Designing an antibody Fv against aconitate hydratase 2

The target was aconitate hydratase 2 from Gammaproteobacteria: MLADYKQHSAERAEKGIPPKPLTAEQVAQLVKLLQSAVPEEGDLLLQLLTHHVPSGVDDAAKIKAEFLDHIAQQKADSPLITREEAVRLLGTMQGDITYSH

The starting Fv, numbered sequentially along each chain, was: VH: EVQLQESGPSLVKPSQTLSLTCSVTGDSLIFNHVSWIRKFPGNKLEYMGYIDFLGDTKYHPSLKSRISITRDTSKNQYYLQLNSVTTEDTATYYCARNPQGYWGQGTSVTVSS VL: DIVLTQSPATLSVTPGDSVSLSCRASQSISYYLHWYQQKSHESPRLLIKYASTLLSGIPSRFSGSGSGTDFTLSINSVETEDFGMYFCQQEYSFPYTFGGGTKLEIK

Folding the sequences together gives this model.
Amino acid sequence: MLADYKQHSAERAEKGIPPKPLTAEQVAQLVKLLQSAVPEEGDLLLQLLTHHVPSGVDDAAKIKAEFLDHIAQQKADSPLITREEAVRLLGTMQGDITYSH
Amino acid sequence: EVQLQESGPSLVKPSQTLSLTCSVTGDSLIFNHVSWIRKFPGNKLEYMGYIDFLGDTKYHPSLKSRISITRDTSKNQYYLQLNSVTTEDTATYYCARNPQGYWGQGTSVTVSS
Amino acid sequence: DIVLTQSPATLSVTPGDSVSLSCRASQSISYYLHWYQQKSHESPRLLIKYASTLLSGIPSRFSGSGSGTDFTLSINSVETEDFGMYFCQQEYSFPYTFGGGTKLEIK
Repeated sequence: MLADYKQHSAERAEKGIPPKPLTAEQVAQLVKLLQSAVPEEGDLLLQLLTHHVPSGVDDAAKIKAEFLDHIAQQKADSPLITREEAVRLLGTMQGDITYSH
Repeated sequence: EVQLQESGPSLVKPSQTLSLTCSVTGDSLIFNHVSWIRKFPGNKLEYMGYIDFLGDTKYHPSLKSRISITRDTSKNQYYLQLNSVTTEDTATYYCARNPQGYWGQGTSVTVSS
Repeated sequence: DIVLTQSPATLSVTPGDSVSLSCRASQSISYYLHWYQQKSHESPRLLIKYASTLLSGIPSRFSGSGSGTDFTLSINSVETEDFGMYFCQQEYSFPYTFGGGTKLEIK
């Protein structure tokens, strides 16, 4: 997943365009990597989860939200994401209650 | 609450296949993996392998030629198959659901002619 | 395979004593070490994950410390329900491995 993403990102950057948002399948693979005992490139993994998942009702966003909710409820775990950070990230997905939902 | 229960034969003959089932009840956990661990006489624990939520498996290298871990997500059941058993496979077998560390009660398996 | 060496093998104490159990890894495993308790006729129970994170529902008299190769499980003021076996487990490199255990018994 990471090697393919890096190649994809580099090819798009040569053309001056951003990488595509992650698909639901890619987010499921990302969740698997985030749960690894020794995740490689932890900063990149967190960046992808935080910033590169489609917003709204996309199936990719649903997987991300369920994962963070499960960490917050102690039904899932990541060495990179505390319970408190999972709650915070969930809040940013729902956006500002006043204007972003 | 999540509960795991191992089931299968308590006695298996050498050279046969050991087949065990782990039934999971209670809460359905999406991002978990299920592991098989065995405890030998003398209290030595061995992590045999796991199946993750995507269905991918990882097996202890010493068992890789004989072990299979599978699942049926519609039944919330997980299966261990260990081929060509010997008396050295006599142990208590546990299934466990990570990361919460839920373990089944264990099932005692004796391999004897 | 990463070898985990637990010491002592047996620790005899009186309820109310404070104790420390040692787990040493044959190579660095960072903080990827978990502690389990197994009482007679029971399945193992996870006490501490990632060296120091106490699981919900585990009494606060339990604590874990260490990183790299040397790890300690501490029990402040042992209670009668604490007697049993304690295992460390590493989740740094597959195959994941367990220590040989420390038996905590009444003196």

All structures and binding effects described here were predicted by computation, not measured in a laboratory.

The first trial made light-chain Y50D, replacing a CDR-L2 tyrosine that hydrogen-bonded to target Asp77 and lay against Asp77 and Pro79. With this edit, predicted affinity fell sharply. The variant could not be placed reliably on the target. Aspartate probably both forfeited the ring's packing and brought a like charge near target Asp77.

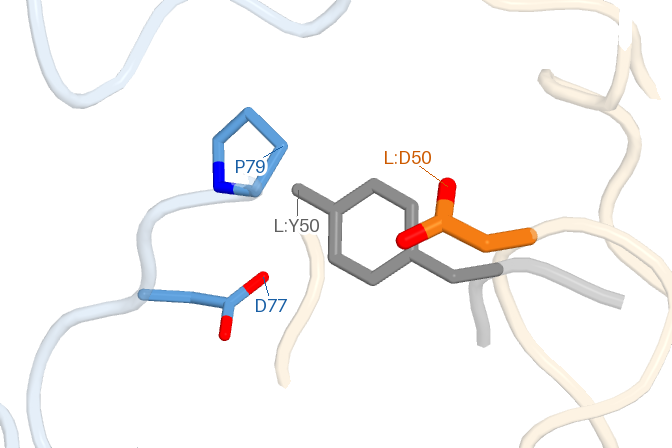
Light-chain Y50D is shown with the old side chain gray, the new one orange, and target Asp77 and Pro79 blue. The close-ups each come from a single predicted structure, whose polar contacts are dashed; some don't hold up in repeat predictions, and the text doesn't count them.

The second trial combined heavy-chain F31I/light-chain Y32F. Heavy-chain Phe31 nestled among target Val31, Ile63, Glu66, Phe67 and His70, while light-chain Tyr32 touched target Ala37 and Pro79 and hydrogen-bonded to the Ala37 backbone. The variant was predicted to engage the target far less strongly than the running best, still the starting design. No dependable arrangement emerged, and the missing ring, the missing hydroxyl or both could have been responsible.

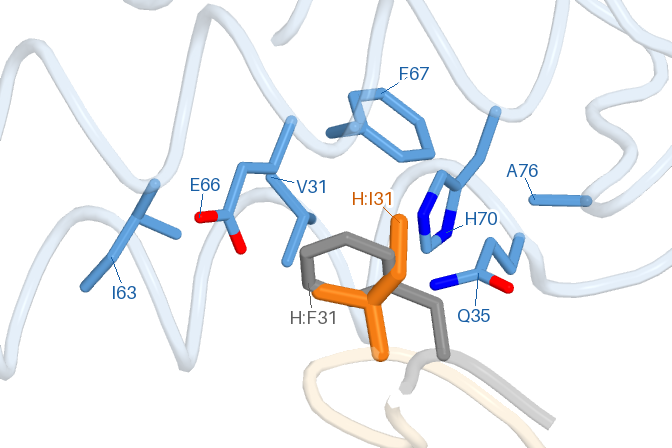
Heavy-chain F31I is shown among target Val31, Ile63, Glu66, Phe67 and His70.

The third trial made heavy-chain L54W/light-chain Y92W. The CDR-H2 leucine rested against target Ala28 and Lys32, and the CDR-L3 tyrosine against target Val38. Engineered into the running best, the pair greatly loosened modelled binding. The new contacts were uncertain, though either tryptophan may have been too bulky.

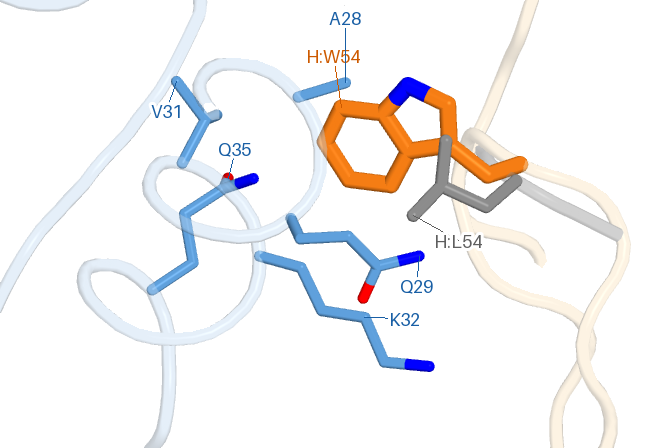
Heavy-chain L54W is overlaid on the earlier design's pose near target Ala28, Gln29 and Lys32.

The fourth trial, heavy-chain F53Y, added a hydroxyl to a CDR-H2 ring that lay against target Val31 and Lys32. The edit raised predicted affinity and was carried forward. Tyr53 kept both contacts and hydrogen-bonded to the backbone of target Ala28, which likely anchored the ring on that helix.

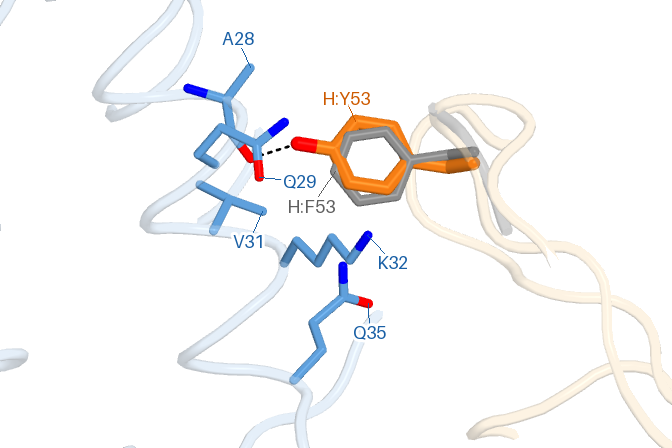
Heavy-chain F53Y is shown beside target Ala28, Val31 and Lys32.

The fifth trial, heavy-chain I30N/Y53L, replaced that tyrosine along with a CDR-H1 isoleucine that only grazed target Glu66 and His70. The pair pushed computed binding steeply downward and left the Fv's placement unresolved. Losing the tyrosine's ring and hydrogen bond was a plausible cause, but the asparagine's share could not be separated.

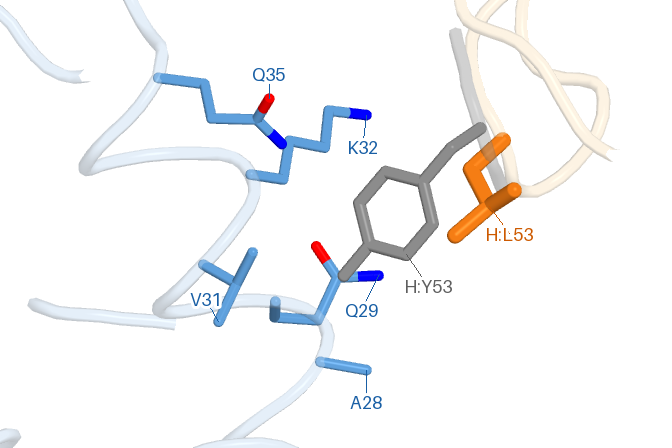
Heavy-chain Y53L is overlaid on the earlier design's pose near target Ala28, Val31 and Lys32.

The sixth trial made light-chain Y92E/Y96A in CDR-L3, where Tyr92 contacted target Val38 and Tyr96 brushed target Ala37. This form was predicted to perform far worse than the running best. No trustworthy complex emerged. A carboxylate and a methyl group may have covered this nonpolar stretch of loop poorly.

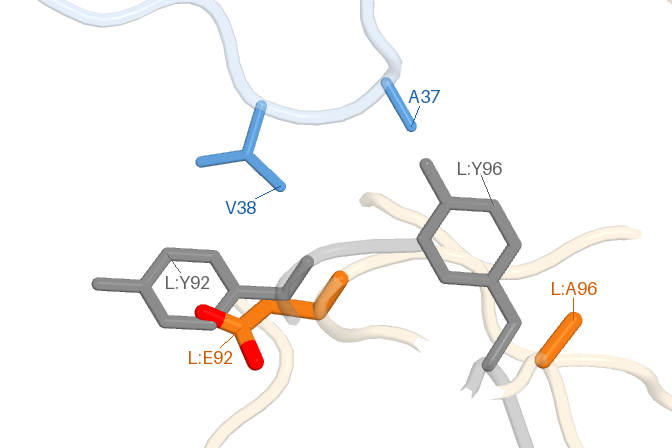
Light-chain Y92E/Y96A is shown with target Ala37 and Val38.

The seventh trial, heavy-chain I30R, changed only the isoleucine at the fringe of target Glu66 and His70. Through this edit, predicted affinity rose, and the variant became the running best. Arg30 lay along target Glu66 and formed a salt bridge with it. That charge pair apparently outweighed packing lost elsewhere, between heavy-chain Gln100 and target Lys75 and between light-chain Tyr50 and target Asp77.

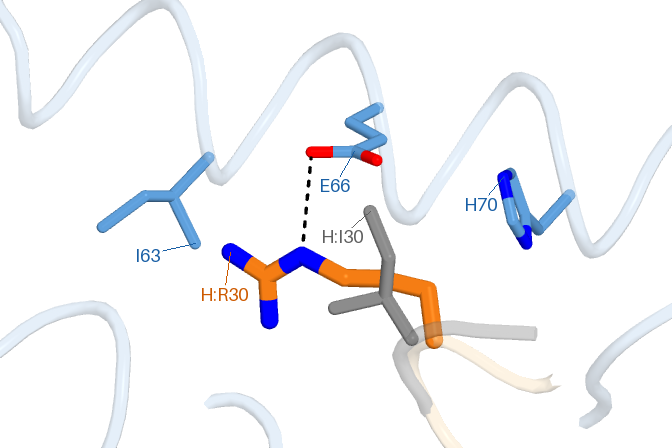
Heavy-chain I30R is shown with target Ile63, Glu66 and His70.

The eighth trial made heavy-chain H33P/Q100L. His33 in CDR-H1 had no lasting contact with the target, and Gln100 in CDR-H3 hydrogen-bonded to the backbone of target Gln74. The variant was predicted to engage the target more strongly than the running best, and both edits were kept. Leu100 gave up the hydrogen bond and settled against target Lys75 and Ala76, Pro33 skimmed target Gln35, and light-chain Tyr50 regained its packing against target Asp77. Added nonpolar contact or a stiffer CDR-H1 could have helped, but neither edit was tested alone.

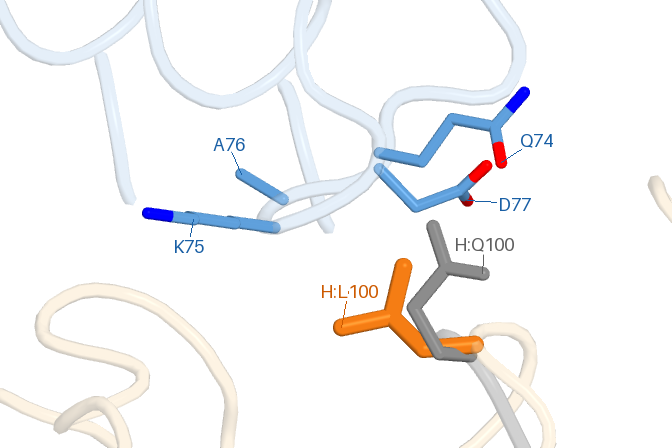
Heavy-chain Q100L is shown with target Gln74, Lys75, Ala76 and Asp77.

The ninth trial made heavy-chain Y53H. The tyrosine by now leaned on target Ala28 as well as Val31 and Lys32, and still bonded to the Ala28 backbone. Introduced into the running best, histidine loosened predicted binding. It kept the hydrogen bond but lost the packing against Ala28, while heavy-chain Phe31 picked up target Ile63. The larger ring therefore seemed to matter alongside the polar bond.

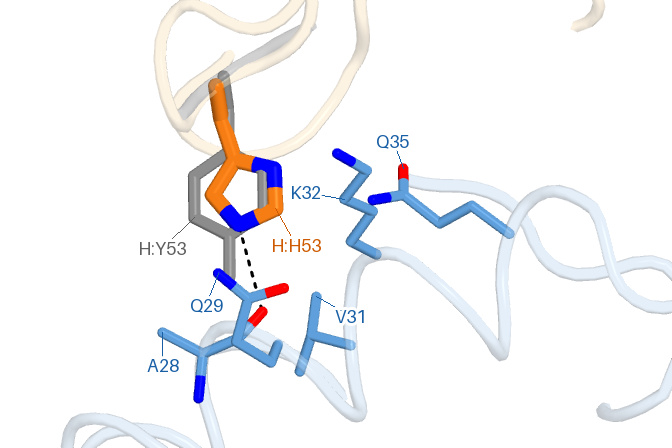
Heavy-chain Y53H is shown beside target Ala28, Val31 and Lys32.

The tenth trial, heavy-chain D27E, lengthened a CDR-H1 aspartate that lay against target Lys75 in a salt bridge. The edit left computed affinity about unchanged and was not adopted. Glutamate made the same contacts, suggesting that side-chain length mattered little while the charge stayed.

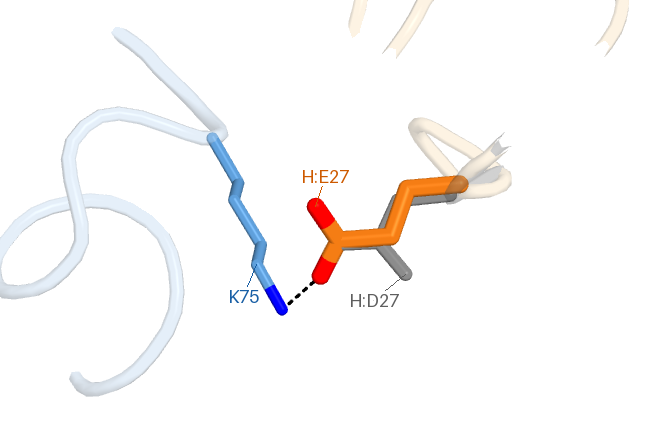
Heavy-chain D27E is shown with target Lys75.

The eleventh trial, heavy-chain L100R, replaced the leucine resting on target Lys75 and Ala76. It pushed predicted binding downward. Arg100 formed a salt bridge with target Asp77, and heavy-chain Asn32 gained a hydrogen bond to the target Lys75 backbone, but the leucine's packing was gone. Polar groups must shed water to pair, so the new bonds may not have repaid that loss.

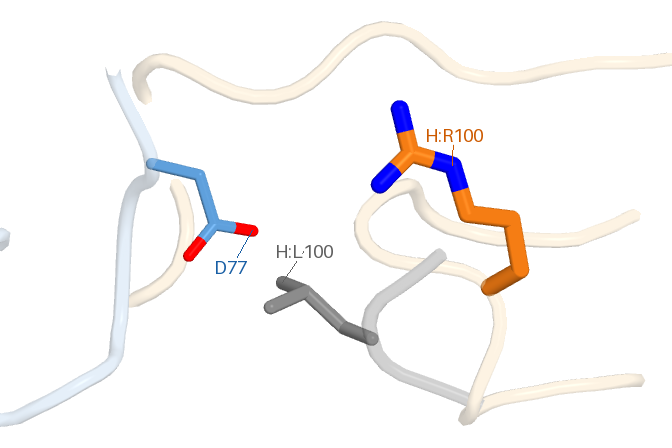
Heavy-chain L100R is shown near target Asp77, with the old binder overlaid on the new pose.

The twelfth trial combined heavy-chain L54F/light-chain Y50F. The leucine touched target Ala28, Gln29 and Lys32, while the tyrosine spanned target Asp77, Ser78 and Pro79 and hydrogen-bonded to Asp77. In the predictions, this form performed far worse than the running best, with no settled binding geometry. Crowding at the helix, loss of the hydroxyl's bond, or both might have explained it.

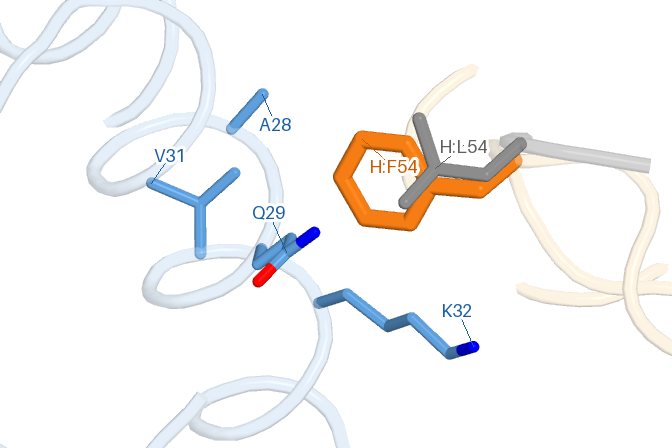
Heavy-chain L54F is shown with target Ala28, Gln29, Val31 and Lys32.

The thirteenth trial, heavy-chain L54Y, changed only that leucine against target Ala28, Gln29 and Lys32. With this edit, modelled affinity dropped steeply, and no contacts could be assigned reliably. Every aromatic tried here had now fared badly, suggesting a space suited to a smaller, branched side chain, although only tyrosine was tested alone.

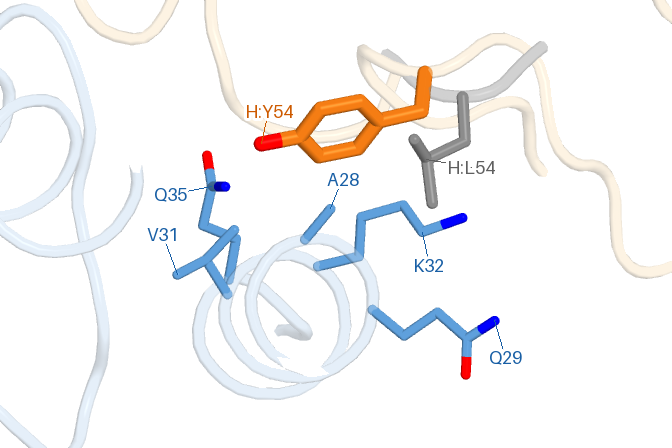
Heavy-chain L54Y is shown beside target Ala28, Gln29 and Lys32.

The fourteenth trial made light-chain Y32E in CDR-L1, where the ring now lay against target Ala37, Pro39 and Pro79. The variant was predicted to engage the target far less strongly than the running best. Its placement was uncertain, but aromatic rings stack well against prolines, and a flexible, charged glutamate was probably a poor substitute.

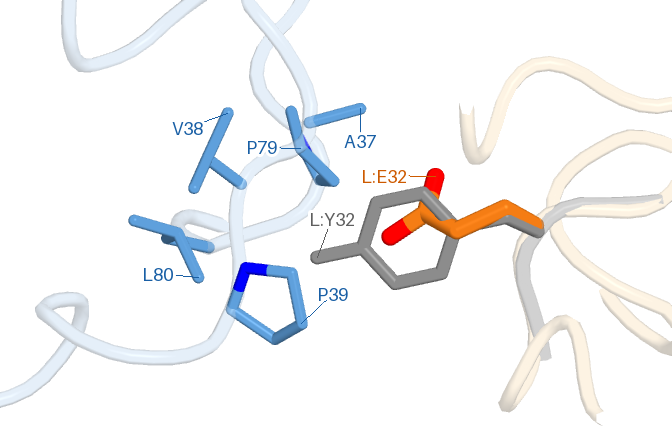
Light-chain Y32E is overlaid on the earlier design's pose near target Ala37, Pro39 and Pro79.

The fifteenth trial, heavy-chain N32D/light-chain Y32M, replaced the same tyrosine and a CDR-H1 asparagine in faint contact with target Gln35 and Lys75. Built into the running best, the pair greatly weakened predicted binding and gave no dependable complex. Methionine may have lacked the flat face this patch favored, though the new aspartate could also have contributed.

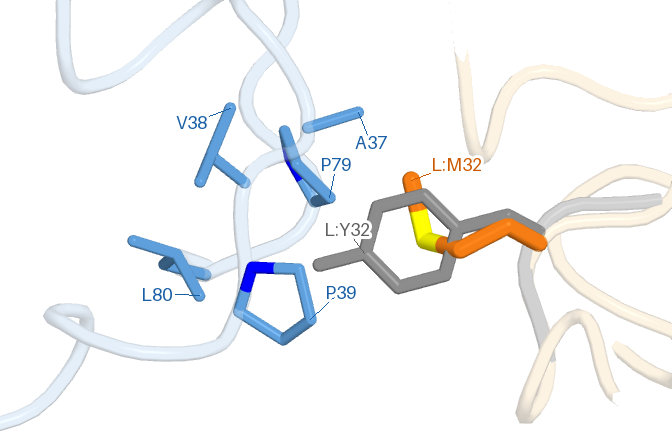
Light-chain Y32M is overlaid on the earlier design's pose near target Ala37, Pro39 and Pro79.

The sixteenth trial, heavy-chain N32T, changed only the asparagine that grazed target Gln35 and Lys75. The edit kept predicted affinity about level and was not carried forward. Thr32 hydrogen-bonded to the backbone of target Lys75, and the contacts did not explain why this brought no gain.

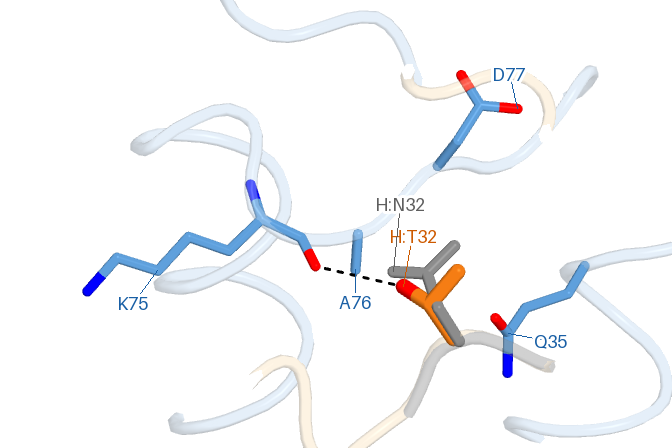
Heavy-chain N32T is shown with target Gln35, Lys75, Ala76 and Asp77.

The overall best design, from the eighth trial, carried heavy-chain I30R/H33P/F53Y/Q100L with an unchanged light chain, and was predicted to bind far better than the start.

Its sequence was: VH: EVQLQESGPSLVKPSQTLSLTCSVTGDSLRFNPVSWIRKFPGNKLEYMGYIDYLGDTKYHPSLKSRISITRDTSKNQYYLQLNSVTTEDTATYYCARNPLGYWGQGTSVTVSS VL: DIVLTQSPATLSVTPGDSVSLSCRASQSISYYLHWYQQKSHESPRLLIKYASTLLSGIPSRFSGSGSGTDFTLSINSVETEDFGMYFCQQEYSFPYTFGGGTKLEIK

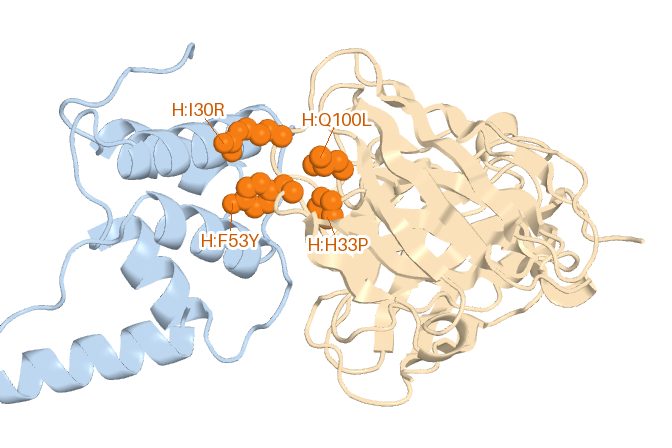
The whole final complex is shown with the target pale blue, the binder pale orange, and side chains that differ from the start as orange spheres.

On the target's helices, the predictions favored heavy-chain Phe31 among target Val31, Phe67 and His70, heavy-chain Tyr53 offering both a ring and a hydrogen bond to target Ala28, and compact heavy-chain Leu54 beside it. On the target's loops, they favored light-chain Tyr32 against the prolines, light-chain Tyr50 against Asp77 through Pro79, and leucine over arginine at heavy-chain position 100.

Complementary charges completed the favored interface. Heavy-chain Arg30 met target Glu66, either acid at heavy-chain position 27 met target Lys75, and the unedited heavy-chain Asp52 and Asp56 met target Lys32. Light-chain Lys49, also unedited, met target Asp77. The predictions disfavored acids in place of the light-chain interface tyrosines, aromatic bulk at heavy-chain position 54, a smaller ring at heavy-chain position 53, and a salt bridge gained at the expense of the heavy-chain Leu100 packing.